# Reading a Nanobody Interface, Edit by Edit

## The starting design and how it sits

Our target is a DUF1801 domain-containing protein from Actinomycetes, possibly one domain of a longer chain. The binder is a nanobody, numbered sequentially along the chain shown rather than by an antibody scheme.

Target sequence: MAPQFATIDDYIASYPDDVQSILEEVRRTIRSAVPAPGETISYAMPTITLDGKPLVYFAAWKQHIGLYPIPRADEATERDLAPYRSTKDTVKLPFDKPIPYDLVKRLAELLVTKRAENAD

Starting binder sequence: QVQLVESGGGLVQAGGSLRLSCAASGRDFDEWIFAWFRQAPGKEREFVAAVAGYGATSYADSVKGRFTISRDNAKNTVFLQMNSLKPEDTAVYYCAAIDPDDFTGPDWKYGYWGQGTQVTVSS

Folding the sequences together gives this model.
Amino acid sequence: MAPQFATIDDYIASYPDDVQSILEEVRRTIRSAVPAPGETISYAMPTITLDGKPLVYFAAWKQHIGLYPIPRADEATERDLAPYRSTKDTVKLPFDKPIPYDLVKRLAELLVTKRAENAD
Amino acid sequence: QVQLVESGGGLVQAGGSLRLSCAASGRDFDEWIFAWFRQAPGKEREFVAAVAGYGATSYADSVKGRFTISRDNAKNTVFLQMNSLKPEDTAVYYCAAIDPDDFTGPDWKYGYWGQGTQVTVSS
Repeated sequence: MAPQFATIDDYIASYPDDVQSILEEVRRTIRSAVPAPGETISYAMPTITLDGKPLVYFAAWKQHIGLYPIPRADEATERDLAPYRSTKDTVKLPFDKPIPYDLVKRLAELLVTKRAENAD
Repeated sequence: QVQLVESGGGLVQAGGSLRLSCAASGRDFDEWIFAWFRQAPGKEREFVAAVAGYGATSYADSVKGRFTISRDNAKNTVFLQMNSLKPEDTAVYYCAAIDPDDFTGPDWKYGYWGQGTQVTVSS
């Protein structure tokens, strides 16, 4: 029977210890940038919410963490993102390199800012 | 190009079991998300279960503990094992898929759908 993931805790617990540590730090980092963040599982992926609506999805794949959606940032941030950009609005953070948590935080801040701009 | 074909529907008595299959073709689906939805007559389509490419799953509350979603990546096939079936599970079941690379904002929808397979649970 495949495990049933009602929470991000359950999702993370299904992975090996080293992946669990990465997922927890990604989770913590994103939450630190989001005011009053919520959590859910959507599309079978950990989801951080703002005001009850999905803000960013993150997931562990075979060789990386995926972050979705990450829209175009300013030029300086895009230079830092270049090694991690995949197609369209996907960012992939390979497990075989140090995870750039400062960059993850900047991306979460970008998403919060864009949400606020669209609300006004 | 991308095609999803459901099979395995049919008539079953309450308390019985049924296994649905969804064959996917047209590209590499390793990092795709698949889901099952269902629609009973006169009702809106509702989420049943989802699976990401490497085993992560989620379920609607109404099916937890009774249904199991799984996939065989080598065959690009997604399954829904339905146990302890109830008459209220009667519906057309749809396989759906999305590539997370197509996420462009907080509101997106599954972009690929099968034609559906009928499941009828008699009392």

All three binding loops take part in the modelled complex. In CDR1, binder Glu31 pairs with target Lys92, hydrogen-bonds to His64 and lies against Trp61, while Ile33 sits on target Tyr43 and Met45. CDR2 reaches Trp61 and Lys62 through Ala52 and Tyr54, and Phe5 and Tyr11 through Ala56. CDR3 brings Phe103 to a greasy patch of target Tyr43, Met45, Tyr57 and Tyr68, with Asp101 and Asp102 near Thr87, Lys88 and Thr90.

Nobody has measured binding here: both the structures and the effects we discuss are computed by a structure prediction model.

Each variant is compared with the reference, meaning the best design so far.

## Asp102Gly

The first edit removes a charged side chain from CDR3. In the reference, binder Asp102 forms a salt bridge with target Lys88.

Predicted affinity for the Asp102Gly variant stays about the same, so the reference stays as it is. Gly102 has no lasting contact with the target, but neighbouring Asp101 now forms a salt bridge with target Lys92. That new charge pairing may offset the lost one.

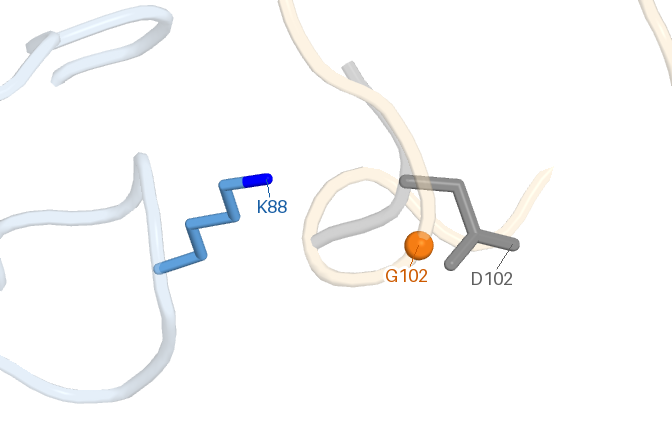
Close-up of Asp102Gly, with the old side chain in gray, the new residue in orange and target Lys88 in blue. The close-ups each come from a single predicted structure, whose polar contacts are dashed; a bond that most other predictions lack is treated as absent in the text.

## Glu31Arg/Pro106Leu/Trp108Phe

Three edits arrive together. Glu31 makes the contacts with Trp61, His64 and Lys92 described above, Pro106 rests on target Pro54, and the backbone of Trp108 hydrogen-bonds to target Tyr43.

Regarding the target, the Glu31Arg/Pro106Leu/Trp108Phe variant is predicted to be a far worse binder than the reference, which is kept. The model finds no placement it trusts, so there are no new contacts to read. Arg31 would put a positive charge where Glu31 met target Lys92, a plausible source of repulsion, but the three edits can't be separated.

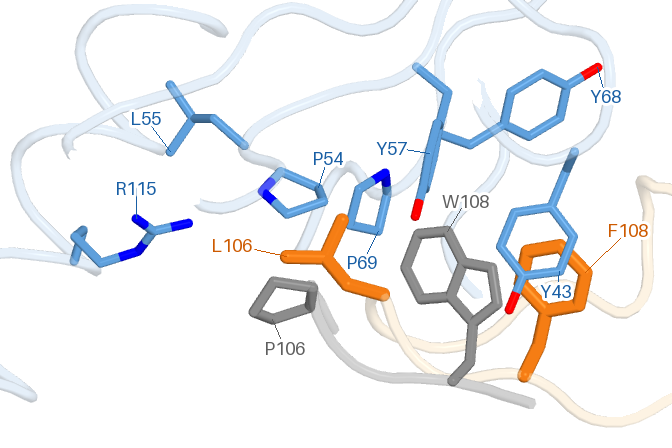
Close-up of Pro106Leu and Trp108Phe, with target Tyr43, Pro54, Leu55, Tyr57, Tyr68, Pro69 and Arg115.

## Tyr54Phe

This edit takes one hydroxyl off a CDR2 side chain. Binder Tyr54 lies against target Trp61 and Lys62.

Grafting Tyr54Phe onto the reference leaves its predicted grip on the target essentially unchanged, and the reference stays. Phe54 covers the same two target residues. The hydroxyl appears to matter little, since the aromatic ring keeps both contacts without it.

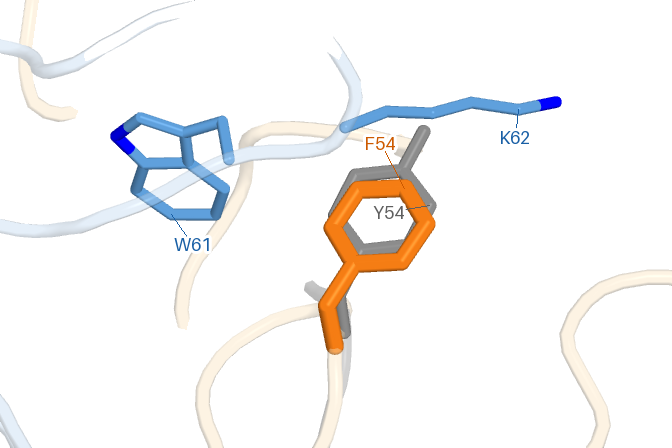
Close-up of Tyr54Phe, with target Trp61 and Lys62.

## Ala52Phe/Gly53Ala/Tyr59Phe

Now three CDR2 positions change at once. Ala52 sits on target Trp61, Gly53 only grazes that same residue, and Tyr59 lies against target Gln4.

Ala52Phe/Gly53Ala/Tyr59Phe makes predicted binding much weaker, so the reference holds. Again the model offers no reliable pose. Phe52 is far bulkier than Ala52 and may crowd the surface around Trp61, though nothing here isolates it from the other two edits.

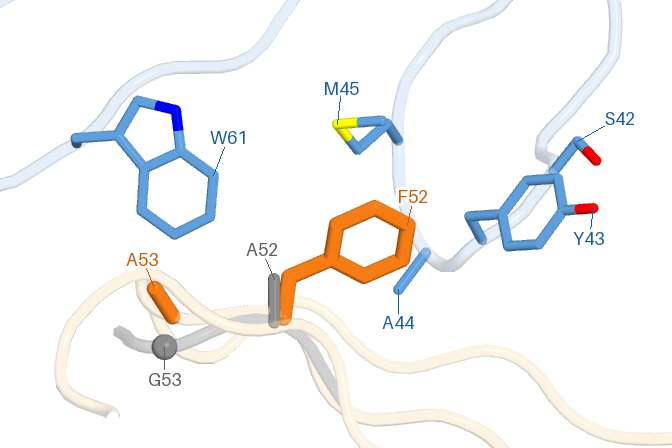
Close-up of Ala52Phe and Gly53Ala, with the variant laid onto the earlier design's pose and target Ser42, Tyr43, Ala44, Met45 and Trp61 drawn.

## Ile33Gly/Thr57Ser/Pro106Ala

These edits trim one residue in each loop. Ile33 covers target Tyr43 and Met45. Thr57 hydrogen-bonds through its side chain to the backbone of target Pro3, and backbone to backbone with Phe5. Pro106 meets target Pro54.

In comparison to the reference, the binder carrying Ile33Gly/Thr57Ser/Pro106Ala shows a large predicted loss of affinity for the target, and the reference is retained. No dependable pose comes back. Gly33 has no side chain to cover the hydrophobic surface Ile33 occupied, which may contribute, but the shares of the three edits are unknown.

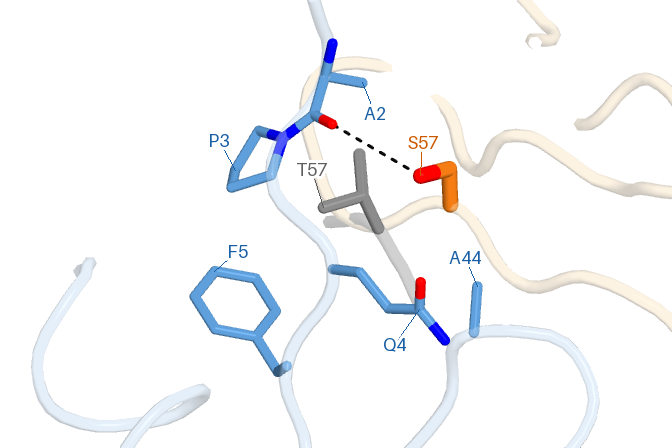
Close-up of Thr57Ser, with target Ala2, Pro3, Gln4, Phe5 and Ala44.

## Trp32Asp/Ser58Arg

Both edits introduce charge. Binder Trp32 lightly touches target Trp61, and Ser58 has slight contacts with target Phe5, Ile41 and Ala44.

Predicted affinity for the Trp32Asp/Ser58Arg variant goes down sharply, and the reference is unchanged. The variant has no pose the model is sure of. A large charged Arg58 looks ill suited to neighbours as hydrophobic as Phe5 and Ile41, but Trp32Asp could be equally responsible.

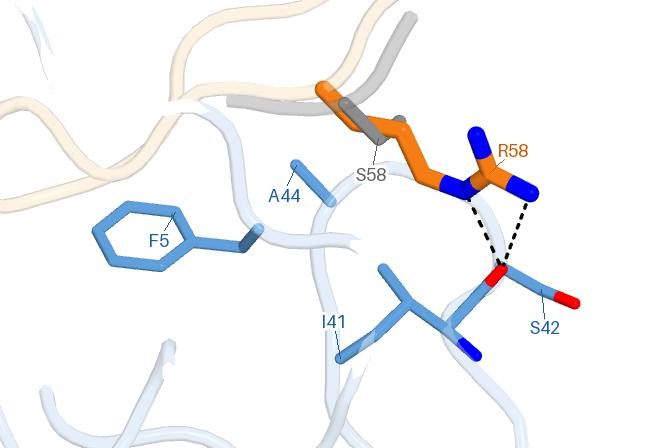
Close-up of Ser58Arg, with target Phe5, Ile41, Ser42 and Ala44.

## Gly55Tyr/Ser58Asn

We stay in CDR2. Gly55 just reaches target Phe5, and Ser58 has the same slight contacts as before.

Regarding the target, the Gly55Tyr/Ser58Asn variant is predicted to be a better binder than the reference. Both edits are carried forward. Asn58 now rests on target Ile41, and its side chain hydrogen-bonds to the backbone of Ala44; Tyr55 finds no lasting contact. Asn58's longer polar side chain is a reasonable explanation, although the edits were never tried apart.

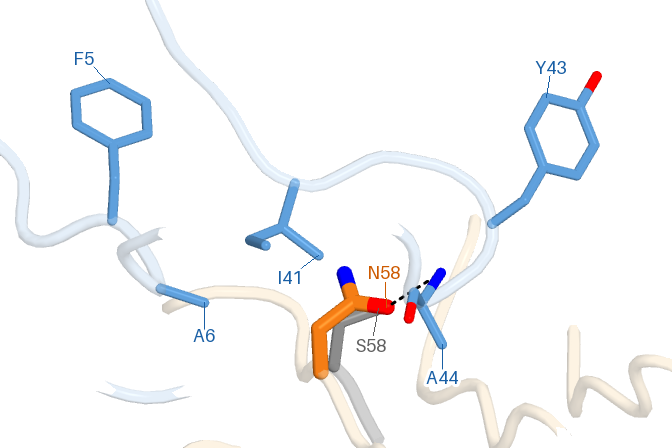
Close-up of Ser58Asn, with target Phe5, Ala6, Ile41, Tyr43 and Ala44.

## Glu31Tyr/Ile33Val

Two CDR1 residues change. Glu31 lies against target Trp61 and forms its salt bridge with Lys92; Ile33 covers target Tyr43 and Met45.

Grafting Glu31Tyr/Ile33Val onto the reference loosens its predicted grip on the target, so neither edit is kept. Tyr31 contacts Trp61 and His64 but no longer pairs with Lys92, and the smaller Val33 makes only light contacts. Lost charge pairing and lost hydrophobic cover both fit the result, in unknown proportion.

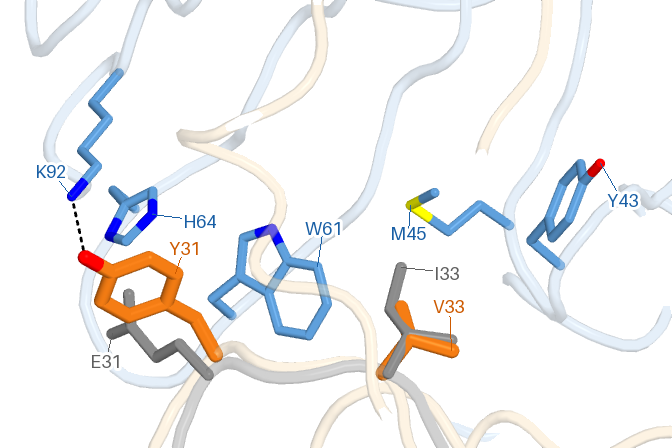
Close-up of Glu31Tyr and Ile33Val, with target Tyr43, Met45, Trp61, His64 and Lys92.

## Pro106Phe

One CDR3 edit, on its own. In the reference, Pro106 makes only light contact with target Pro54, Tyr57 and Pro69.

Pro106Phe makes predicted binding stronger, and the edit joins the reference. Phe106 settles against Pro54, Leu55, Tyr57 and Pro69, and its backbone hydrogen-bonds to Tyr57. The likely reason is simple: a large aromatic side chain covers more of this hydrophobic surface than proline does.

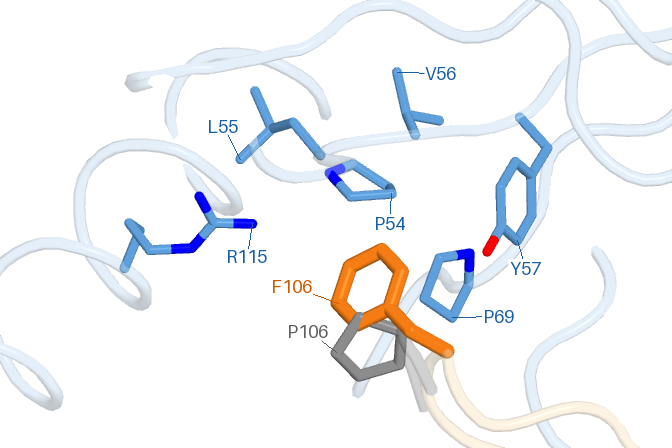
Close-up of Pro106Phe, with target Pro54, Leu55, Val56, Tyr57, Pro69 and Arg115.

## Tyr54Lys/Ala56Gly/Thr57Val

Back to CDR2 for three edits. Tyr54 has no lasting contact in the current reference, Ala56 sits on target Tyr11, and Thr57 lightly touches target Ala2, Pro3 and Ala44.

In comparison to the reference, the binder carrying Tyr54Lys/Ala56Gly/Thr57Val shows a predicted gain in affinity for the target. All three edits are carried forward. Val57 now lies against Phe5, Lys54 and Gly56 make only slight contacts, and Tyr55 reaches Ser14. Hydrophobic Val57 suits Phe5, but the gain belongs to the set.

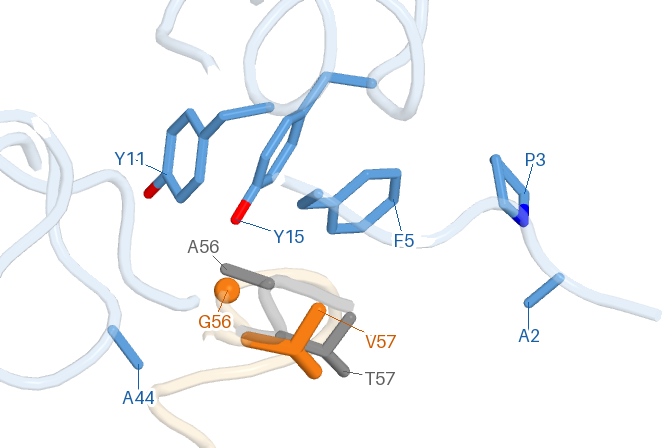
Close-up of Thr57Val and Ala56Gly, with target Ala2, Pro3, Phe5, Tyr11, Tyr15 and Ala44.

## Asp101Tyr

This edit swaps an acid for an aromatic in CDR3. Asp101 sits against target Thr87 and hydrogen-bonds to Thr90.

Predicted affinity for the Asp101Tyr variant goes down, and the reference keeps Asp101. Tyr101 touches more of the target, namely Tyr68, Thr87, Thr90 and Lys92, yet the hydrogen bond to Thr90 is gone. Near the positive Lys88 and Lys92, losing a negative charge may cost more than the added contact returns.

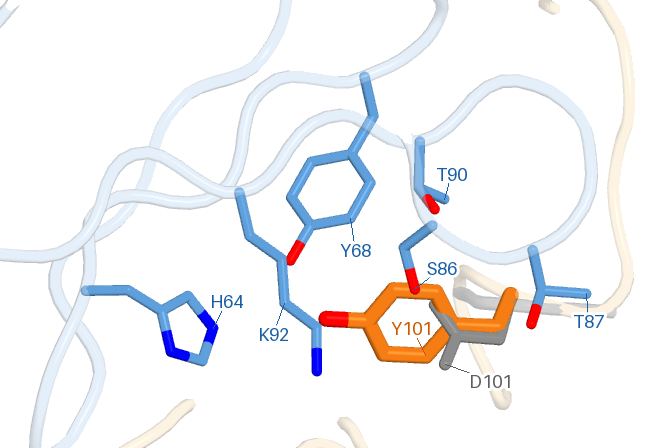
Close-up of Asp101Tyr, with target His64, Tyr68, Ser86, Thr87, Thr90 and Lys92.

## Phe106Pro

Here Phe106 goes back to the original proline, with every other accepted edit in place. Phe106 covers target Pro54, Leu55 and Pro69.

Regarding the target, the Phe106Pro variant is predicted to be a worse binder than the reference, so Phe106 stays. Pro106 has no lasting contact, and the Glu31 hydrogen bond to His64 disappears too. The lost aromatic cover is the likeliest cause, matching what happened when Phe106 was introduced.

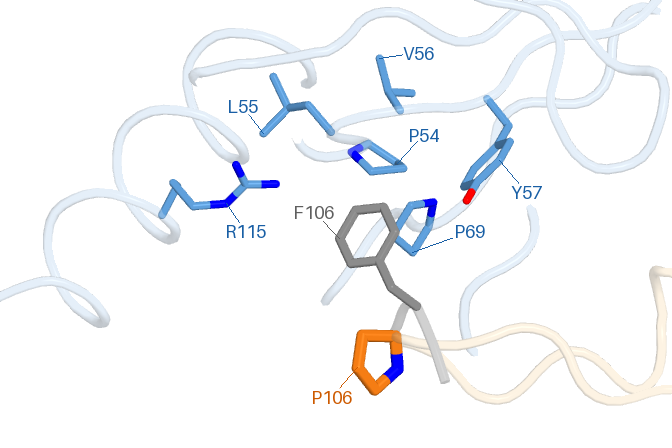
Close-up of Phe106Pro, with target Pro54, Leu55, Val56, Tyr57, Pro69 and Arg115.

## Tyr55Arg

In the reference, Tyr55 lies against target Ser14 and Tyr15. The edit replaces it with a long, charged residue.

Grafting Tyr55Arg onto the reference greatly loosens its predicted grip on the target, and Tyr55 is kept. Arg55 still touches Tyr15, and its side chain hydrogen-bonds to the backbone of Ser14. Asp102 even regains its salt bridge with Lys88. Losing the aromatic ring may hurt, but these contacts don't explain so large a drop.

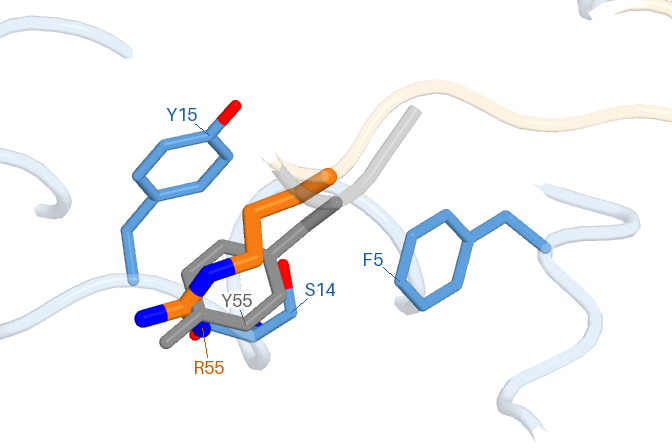
Close-up of Tyr55Arg, with target Phe5, Ser14 and Tyr15.

## Gly56Val

Gly56 has slight contacts with target Tyr11, Tyr15 and Ala44. The edit adds a branched side chain there.

Gly56Val makes predicted binding much weaker, and the reference keeps glycine. Val56 actually gains contact with Tyr11 and Ala44, while Tyr55 loses Tyr15. The contacts alone don't account for the size of the loss; crowding by the bulkier side chain is one possibility.

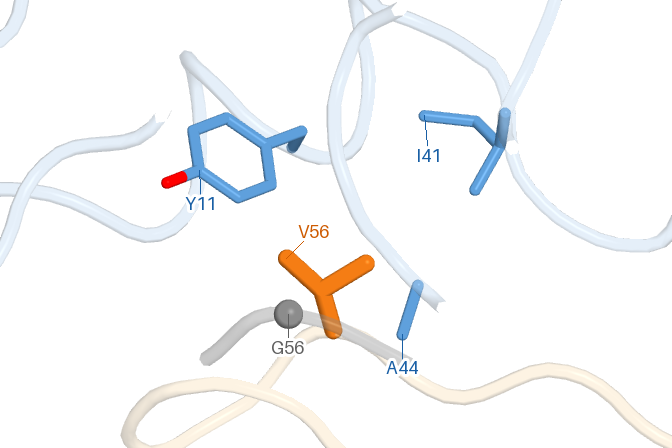
Close-up of Gly56Val, with target Tyr11, Ile41 and Ala44.

## Ala50Val/Thr104Ser

The pair spans two loops. Ala50 grazes target Ala44, and Thr104 rests on target Lys88 and Asp89.

In comparison to the reference, the binder carrying Ala50Val/Thr104Ser shows a large predicted loss of affinity for the target, and neither edit is kept. Val50 now meets Tyr43, Ser104 holds Lys88 and Asp89 only lightly, and Ile33, Ala52 and Asn58 each lose a contact. The bulkier Val50 may disturb its neighbours, but the two edits remain entangled.

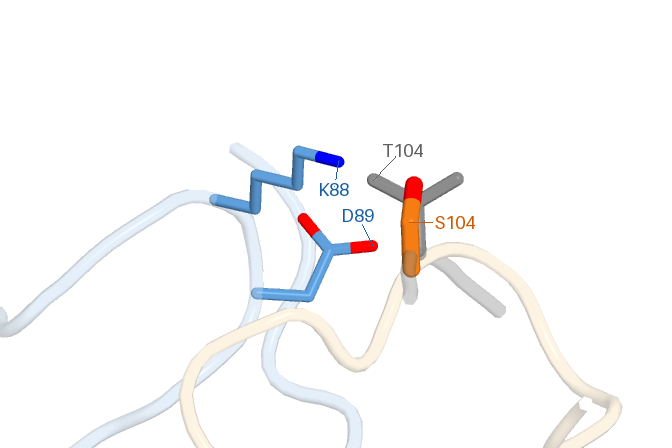
Close-up of Thr104Ser, with target Lys88 and Asp89.

## The final design

The overall best is the reference that came out of Tyr54Lys/Ala56Gly/Thr57Val. It also carries Gly55Tyr, Ser58Asn and Pro106Phe, and it is predicted to bind far better than the starting design.

Final binder sequence: QVQLVESGGGLVQAGGSLRLSCAASGRDFDEWIFAWFRQAPGKEREFVAAVAGKYGVNYADSVKGRFTISRDNAKNTVFLQMNSLKPEDTAVYYCAAIDPDDFTGFDWKYGYWGQGTQVTVSS

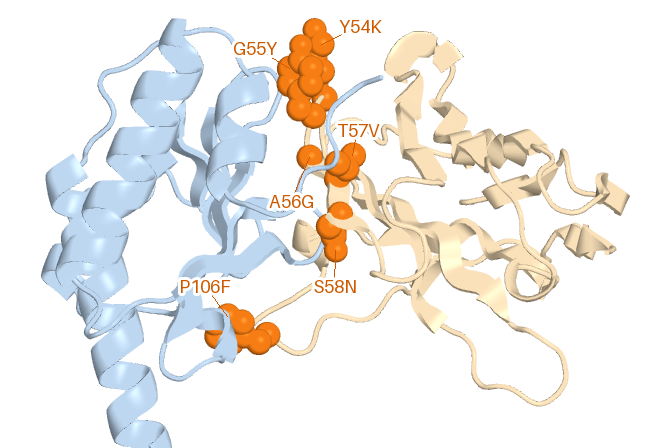
The whole final complex, with the target in pale blue, the binder in pale orange and the side chains that differ from the start as orange spheres.

## What this target wants from a binder

The clearest lesson is at position 106. The predictions favor a large aromatic against target Pro54, Leu55 and Pro69: phenylalanine helps when added alone and costs affinity when removed alone. Asp101 also earns its place beside Thr87 and Thr90, where tyrosine does worse. Asp102 is more forgiving, at least in the starting design, which tolerates glycine.

In CDR2, the predictions favor tyrosine over arginine at 55 and a very small residue at 56, where valine fares badly. Asn58 and Val57 look well matched to Ala44 and Phe5, but each arrived in company. Position 54 seems tolerant, since phenylalanine changes little and lysine sits within a winning set.

In CDR1, keep an acid at 31 facing Lys92 and a full-sized hydrophobic at 33 over Tyr43 and Met45. Every variant that changed either one fares worse, though always with other edits alongside. The same caution covers Ala50, Ala52, Trp32, Thr104 and Trp108: leaving them alone is the safer reading, not a proven rule.

Broadly, the predictions favor hydrophobic cover on the greasy patches and negative charge near the lysines. Be wary of bulk in the tight parts of CDR2, and don't assume that more contacts mean a better binder.